Nanobody design against a bacterial DUF134 domain-containing protein

The surface that the nanobody covered on this bacterial DUF134 domain-containing protein was partly helix and partly loop. Leucines and a phenylalanine lay among glutamates, lysines and an arginine, so it offered both greasy and charged partners. No binding was measured here, and every structure and outcome was a computed prediction.

Target sequence: MARPQRNRKICTGPNILQFAPAGATQTVQLTVDEYEALRWVDFEKLTHKEAAQLMDVSRTTVTEIYESARNKVAECIVTGKGLSIEGGNYHICDGHPKYGCTRQCEKRLNHPLYKTYNGKESTL

Starting nanobody sequence: QVQLVESGGGLVQPGGSLRLSCAASGFTNKFYDMNWYRQVPGQGLEWVTSITFAGNTYYADSVKGRFTVSRDNPKSTVSLQMNSLKPEDTGVYYCMAENLLSPDDVHWGQGTQVTVSS

The predicted pose of the binder on its target:
Amino acid sequence: MARPQRNRKICTGPNILQFAPAGATQTVQLTVDEYEALRWVDFEKLTHKEAAQLMDVSRTTVTEIYESARNKVAECIVTGKGLSIEGGNYHICDGHPKYGCTRQCEKRLNHPLYKTYNGKESTL
Amino acid sequence: QVQLVESGGGLVQPGGSLRLSCAASGFTNKFYDMNWYRQVPGQGLEWVTSITFAGNTYYADSVKGRFTVSRDNPKSTVSLQMNSLKPEDTGVYYCMAENLLSPDDVHWGQGTQVTVSS
Repeated sequence: MARPQRNRKICTGPNILQFAPAGATQTVQLTVDEYEALRWVDFEKLTHKEAAQLMDVSRTTVTEIYESARNKVAECIVTGKGLSIEGGNYHICDGHPKYGCTRQCEKRLNHPLYKTYNGKESTL
Repeated sequence: QVQLVESGGGLVQPGGSLRLSCAASGFTNKFYDMNWYRQVPGQGLEWVTSITFAGNTYYADSVKGRFTVSRDNPKSTVSLQMNSLKPEDTGVYYCMAENLLSPDDVHWGQGTQVTVSS
């Protein structure tokens, strides 16, 4: 039986949604969860297992998403197509200070429980 | 037992420079992000800059273009080069290490005083 696809957790998604070489007439769709896998694995240098922990999915799911994303980027570079970042099966991280990523972002810093779990910062 | 020791603070005139250092020891894995925070008199704790395990850098808007963070993983040190210092940069600067994957794995140094005054 096919396994249900899990809703992937992402941080905030990209600020820039379109990339194109001069004169490009075609685009490849990179989904937001594919963007996030590239960000964790290639930009942040995490293993697939570590990225899976942050995205709330299995390591195998990260590998599949990541390989799909890499193929799409390669297609853009090799064939001179643009890249459009949209769609995908995901939800946005709520910035919970106890669970997930520890990066400083507005969601984490403004989370109602932030000072409860970050004692040094709350007392300094 | 992770330990962080800041150094390099001092008194400097406006427009001057300082270089802070954070010596780290006792890390049990390699995924510590390193942060600088400051406690400004009369204000709360303020995030200043971060450098990730991968070497990616992030800065608060108030210090962009003036401050540069770097890390030397073999020496377990993080440096903060502070240029064009202003009186509002005065405060106690803290180094903080946190595991990207484990929110309970957070460590703070004791701080080093930076004073920018004419």

Residues are numbered sequentially along each chain, without an antibody numbering scheme. At the start, the binder's CDR1 met target E50 and R103, and CDR2 lay near target F43, E44, K45 and R103. CDR3 reached from target L46 and L54 to the loop around T102, while the framework touched target Q104, K120, E121 and L124. A script chose the edits, all in the binder. Each design was built from and compared with the working design, meaning the best one up to that point.

The first design was F31Q/D33S in CDR1, where F31 had rested against target E50 and D33 had formed a salt bridge with target R103. With these edits, the target was predicted to find the binder a far looser partner. No reliable placement emerged, so neither edit could be singled out, and the starting sequence stayed.

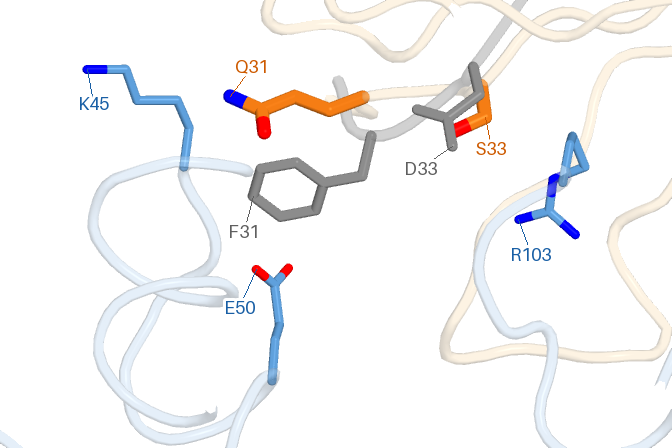
Binder edits F31Q/D33S near target K45, E50 and R103, with old side chains gray, new ones orange and target residues blue. In every panel, a dashed line is a polar contact in that particular model; the discussion ignores those that don't recur across predictions.

F31H/F53Y again replaced the ring beside target E50, along with a CDR2 residue that had no lasting contact. Against the target, this variant performed better in the prediction and became the working design. H31 hydrogen-bonded to target E50 and the backbone of K45 and touched L46, while Y53 stayed free. Histidine's polar ring plausibly suited this mixed patch, although the two edits were not separated.

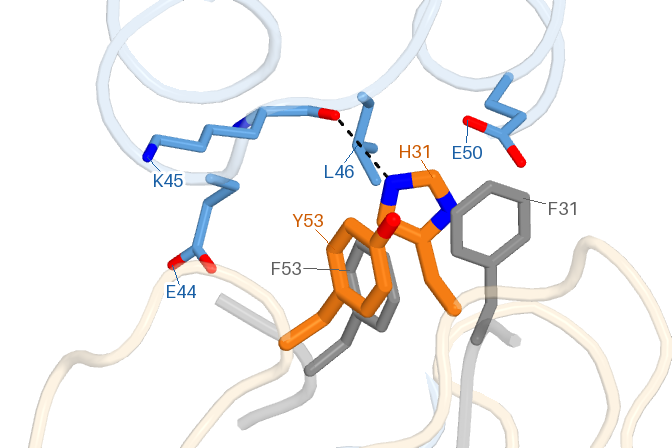
Binder edits F31H/F53Y with target E44, K45, L46 and E50.

H31F/P103Y took away those histidine bonds and replaced a CDR3 proline that had leaned on target K98 and T102. Introduced together, the edits were a large predicted setback for binding, and both were dropped. The complex could not be modelled with confidence. Since phenylalanine had been accommodated at the start, the bulky tyrosine was a suspect, though an unproven one.

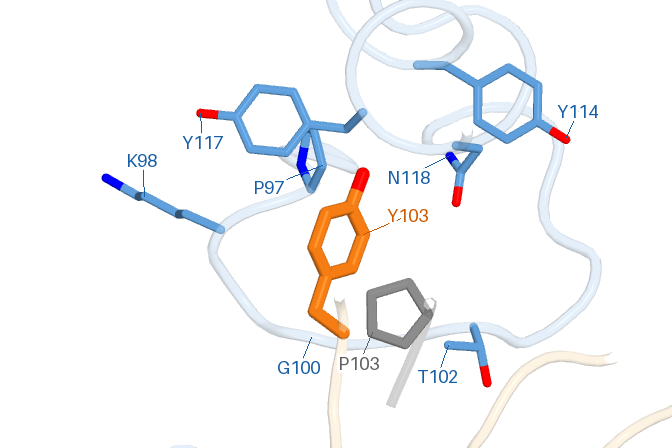
Binder edit P103Y with target residues including P97, K98, T102 and Y117.

D33I removed the salt bridge to target R103 on its own. The mutant was expected to bind about as well as the working design, which was retained. I33 found no lasting partner and the binder shifted, losing CDR3 hydrogen bonds to target T102 while binder T52 and N56 gained bonds to target E44. These gains may have offset the losses.

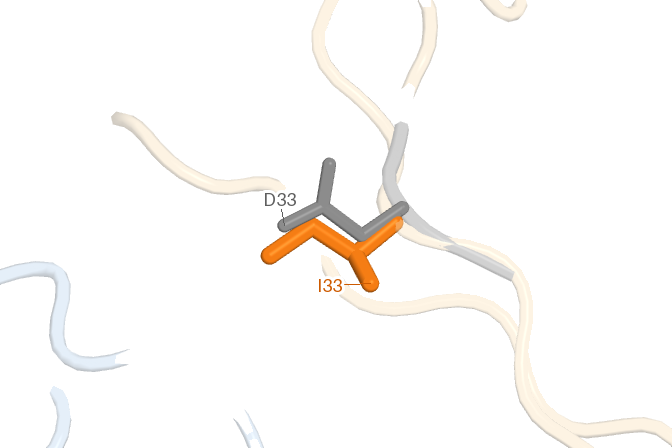
Binder edit D33I, with the old binder laid onto the new pose and no target residue near enough to draw.

In Y58D/L100A, Y58 had only grazed target F43, whereas L100 had nestled against target L46, L54 and R103 and bonded through its backbone to T102. The prediction made this binder a much looser partner, with no dependable pose, and it was set aside. Alanine probably left a greasy hollow unfilled, but the added negative charge could also have mattered.

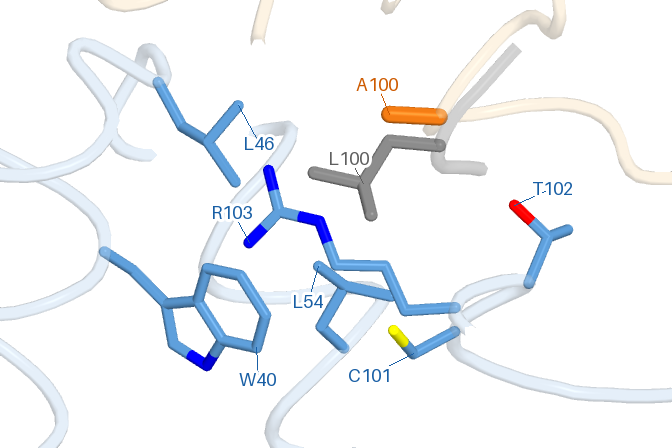
Binder edit L100A, laid onto the earlier design's pose, with target residues including W40, L46, L54 and R103.

N56D/P103G changed an asparagine that had touched target F43 and bonded to its backbone, plus the proline beside target K98 and T102. The variant was computed to perform far worse than the working design and was discarded. Its position on the target was unresolved. Aspartate cannot donate a hydrogen bond as asparagine can, and glycine loosens a loop, so either might have been responsible.

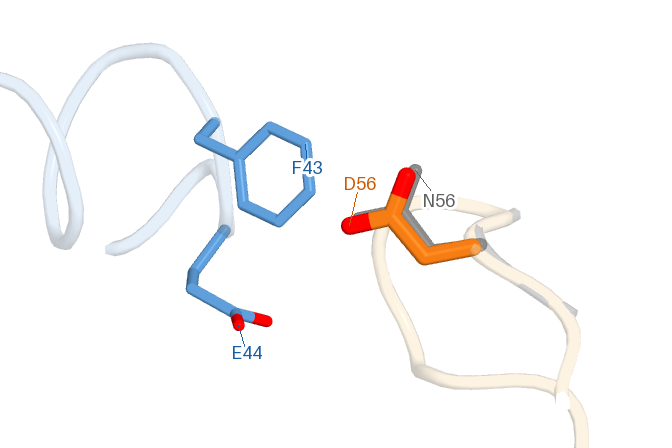
Binder edit N56D, laid onto the earlier design's pose, with target F43 and E44.

L101F enlarged a CDR3 leucine that had lain along target E50, Q53 and L54, with a backbone hydrogen bond to Q53. The edit was a predicted setback and was not kept. The ring reached target L46 as well, but the backbone bond disappeared, suggesting that the extra bulk sat less comfortably against the helix.

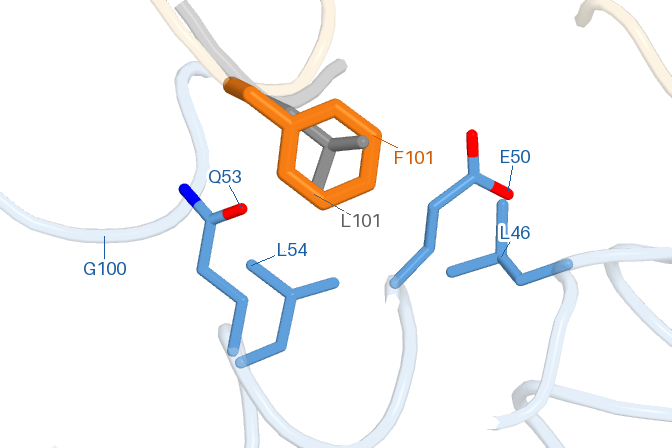
Binder edit L101F with target L46, E50, Q53, L54 and G100.

P103V altered only the proline next to target K98 and T102. This mutant was expected to bind much as the working design did, so proline stayed. Valine still touched target T102 but not K98, and binder Y94 lost target L124. Apparently another compact nonpolar side chain could serve here.

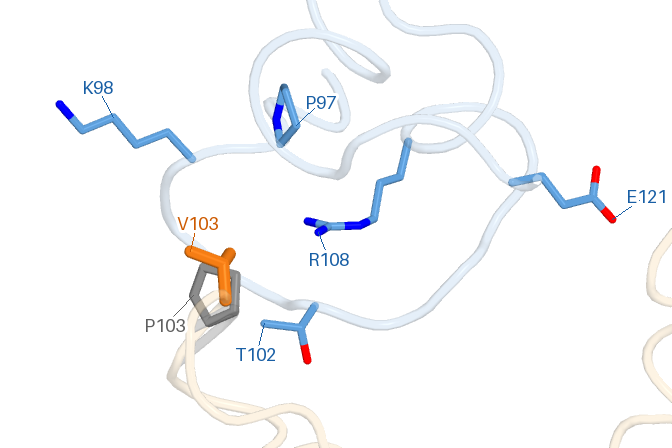
Binder edit P103V with target P97, K98, T102, R108 and E121.

N29H/H31I paired a CDR1 position that had no stable contact with the histidine bonded to target K45 and E50. The target was predicted to find this a far looser partner, and neither edit was adopted. H29 stayed free, I31 only brushed target L46 and E50, and binder L100 lost a bond to target T102, despite gains elsewhere. Isoleucine's branching near the backbone may have fitted poorly, but it was not tested alone.

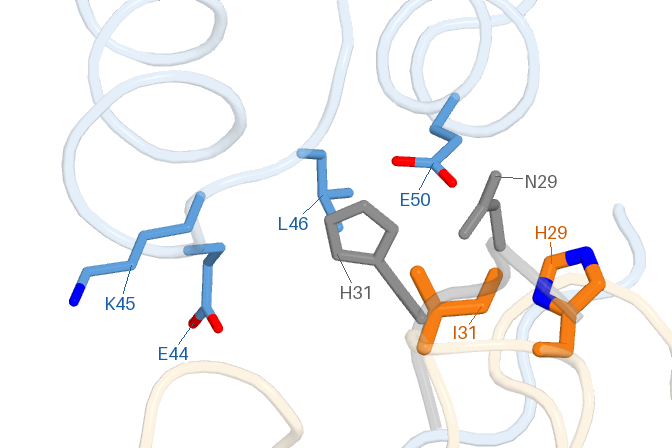
Binder edits N29H/H31I with target E44, K45, L46 and E50.

D33T/N56R replaced the binder's partners for target R103 and F43. The variant performed worse in the model and was left behind. The binder took a different pose, in which R56 kept the interactions with target F43 and T33 had no regular partner. Losing the salt bridge was an incomplete explanation, since D33I had lost it at no clear cost.

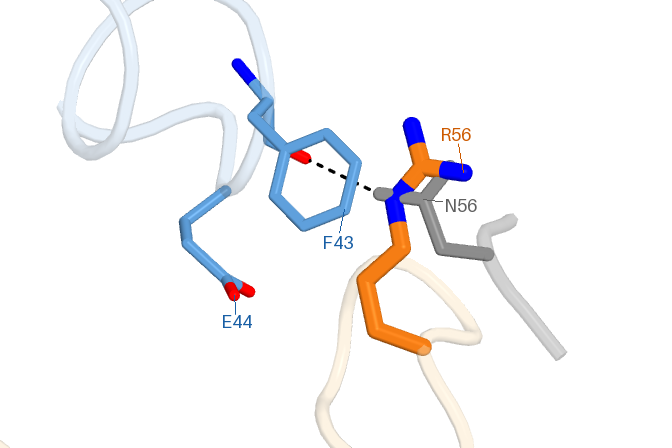
Binder edit N56R with target F43 and E44.

Y58M/V106R changed the tyrosine that skimmed target F43 and a CDR3 valine with no persistent contact. The pair was a predicted improvement for binding and entered the working design. M58 made no lasting contact, while R106 formed a salt bridge with target E121, though it also approached the like charge of target R108. The bridge was the likelier source of the gain, but neither edit was isolated.

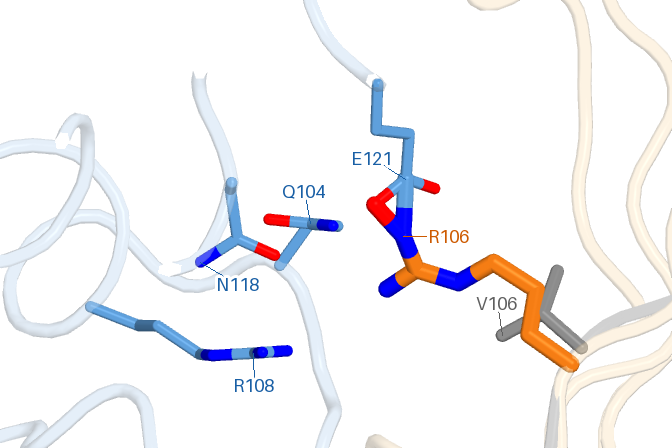
Binder edit V106R with target Q104, R108, N118 and E121.

L100I/L101P replaced both CDR3 leucines, the first set against target L46, L54 and R103 and the second along target E50, Q53 and L54. The mutant was expected to bind far less avidly and was rejected. I100 lost target L46 but reached W40 and C101. P101 kept its neighbours without the backbone bond to target Q53, and binder N99 traded its bond to target T102 for one to E50. Both new residues restrict the backbone and may have distorted the loop.

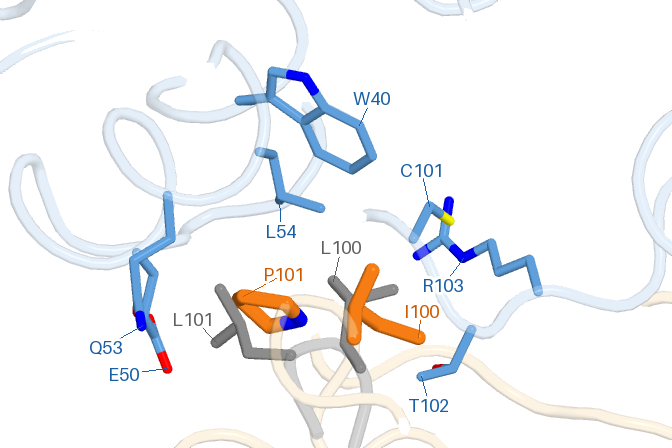
Binder edits L100I/L101P with target residues including W40, Q53, L54 and T102.

H31L changed only the histidine, which by then touched target K45, L46 and E50 and bonded to K45 and E50. The target was predicted to find the binder an essentially unchanged partner, and histidine was kept. Leucine touched only target E50, and binder L101 lost its bond to target Q53. Those hydrogen bonds therefore seemed dispensable, and the contacts did not explain why so little was lost.

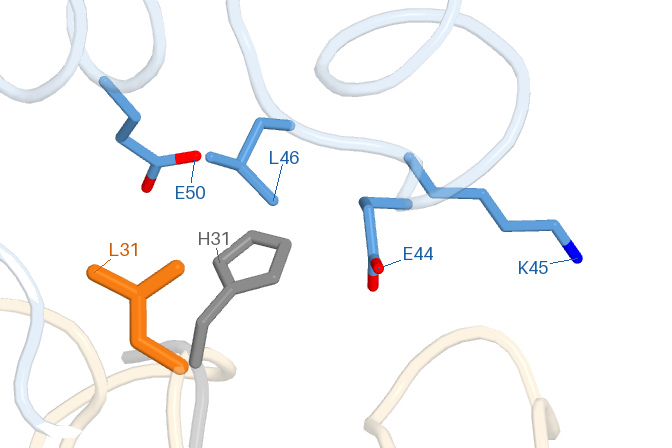
Binder edit H31L with target E44, K45, L46 and E50.

H31G/L101I removed that same histidine side chain and reshaped the leucine along target E50, Q53 and L54. The variant was modelled to perform far worse, and the working design stood. G31 made no sustained contact, while I101 kept its neighbours but not the bond to target Q53. Emptying one position and altering the other may have undermined the packing around target E50, which both had shared.

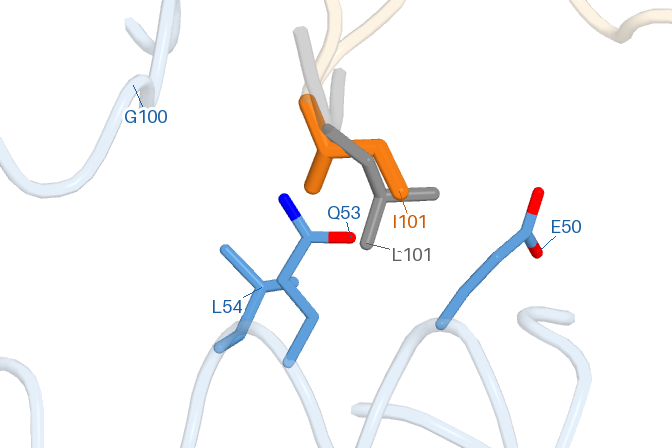
Binder edit L101I with target E50, Q53, L54 and G100.

L101F was then tried in the background containing Y58M/V106R, where the leucine still lay along target E50, Q53 and L54. It was again a predicted setback and was dropped. The ring once more gained target L46 and lost the bond to Q53. Added contacts elsewhere, including a bond from binder R106 to target N118, did not compensate, which supported the idea of a poor local fit.

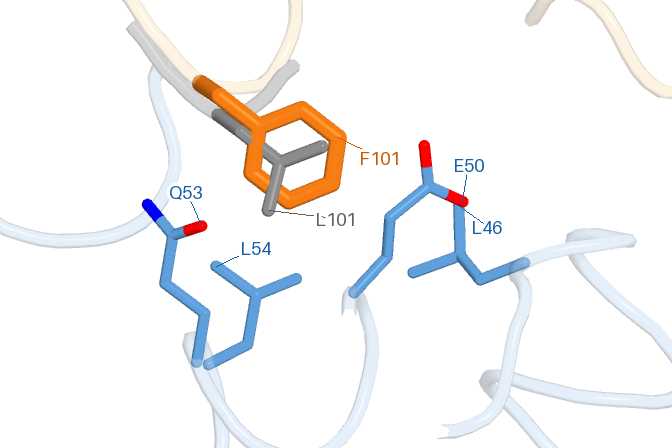
Binder edit L101F with target L46, E50, Q53 and L54.

E98V replaced a CDR3 glutamate that had rested against target T102 without forming a salt bridge. The mutant was expected to bind more avidly and became the working design. Valine kept that contact, and binder W108 gained contacts with target K120 and E121. Covering an unpaired charge costs favorable interactions with water, so a small nonpolar residue probably suited the spot better.

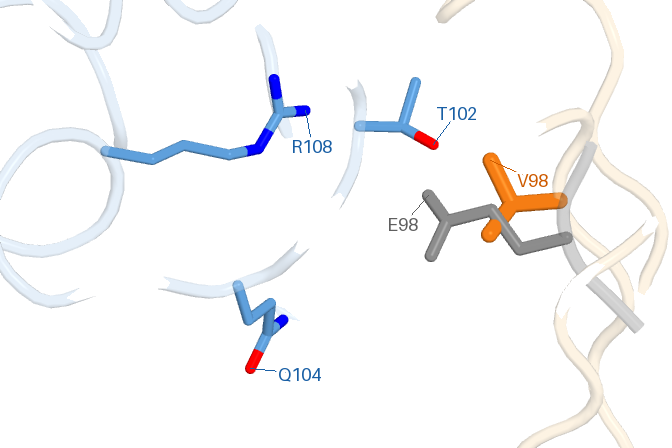
Binder edit E98V with target T102, Q104 and R108.

H31F/D33S altered the residues bonded to target K45 and E50 and to target R103. The target was predicted to find the result a much looser partner, and it was not carried forward. As with F31Q/D33S, no trustworthy pose was found. Serine was common to both, but position 31 had changed each time, so the combination may have been what mattered.

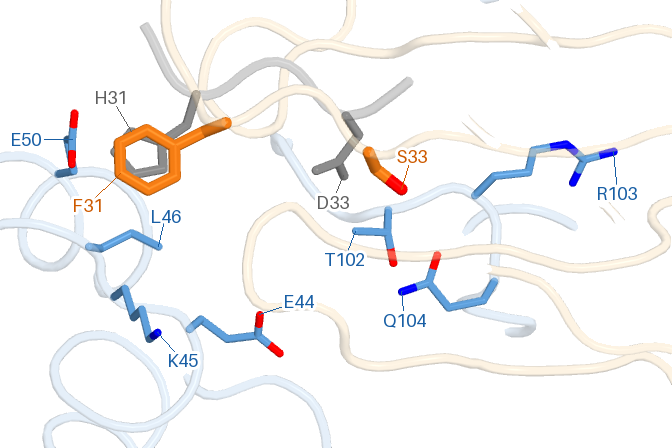
Binder edits H31F/D33S with target residues including K45, L46, E50 and R103.

L100M/P103T changed the leucine against target L46, L54 and R103 and the proline beside target K98 and T102. The variant was computed to perform worse and was not retained. M100 kept its backbone bonds and reached target W40 but lost L54. T103 left target T102 and hydrogen-bonded to target R108 and N118. The new polar contacts perhaps failed to repay the lost packing, though the blame could not be divided.

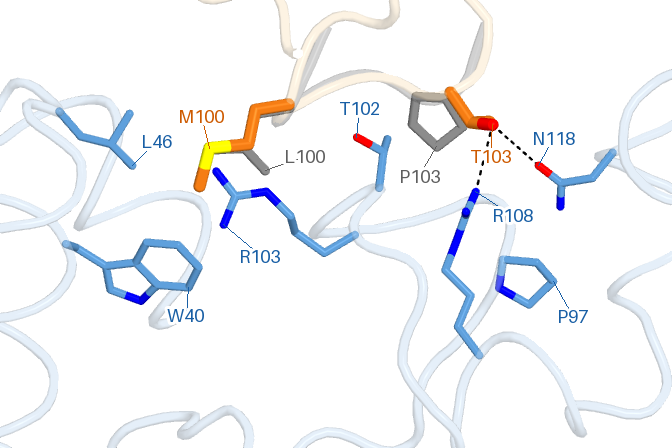
Binder edits L100M/P103T with target residues including W40, L46, T102, R108 and N118.

The best design overall carried F31H/F53Y/Y58M/E98V/V106R. It was predicted to bind far better than the starting nanobody, with a confidently modelled interface.

Final nanobody sequence: QVQLVESGGGLVQPGGSLRLSCAASGFTNKHYDMNWYRQVPGQGLEWVTSITYAGNTMYADSVKGRFTVSRDNPKSTVSLQMNSLKPEDTGVYYCMAVNLLSPDDRHWGQGTQVTVSS

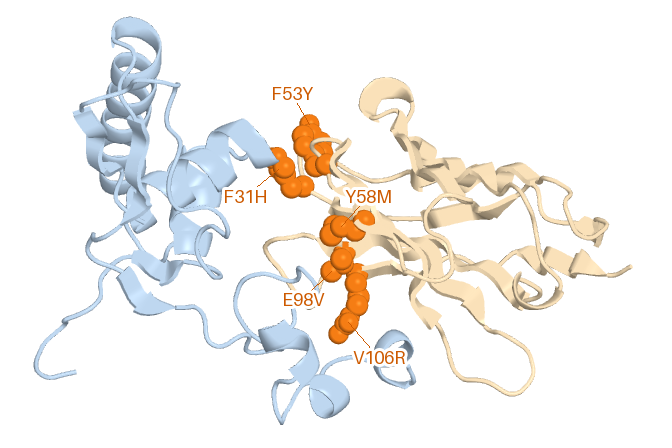
The final complex, with the target pale blue, the binder pale orange and side chains that differ from the start as orange spheres.

For this target, the predictions favored a nonpolar CDR3 core, with binder L100 against target L46, L54 and R103, binder L101 along target Q53 and L54, and the loop backbone bonded to target T102. Beside that threonine, they preferred valine to glutamate at binder position 98 and accepted proline or valine at 103. Around this core they favored histidine at 31 facing target E50, with leucine about equal, and arginine at 106 reaching target E121, although both gains came in paired edits. Binder D33 on target R103 and N56 on target F43 completed the pose, while binder Y37, L45 and W108 covered target Q104, K120, E121 and L124.

The clearest thing to avoid was phenylalanine at binder position 101. On the weaker evidence of paired edits, the predictions also argued against other replacements of either CDR3 leucine, tyrosine, glycine or threonine at 103, glutamine, isoleucine or glycine at 31, and changing 33 together with 31 or 56.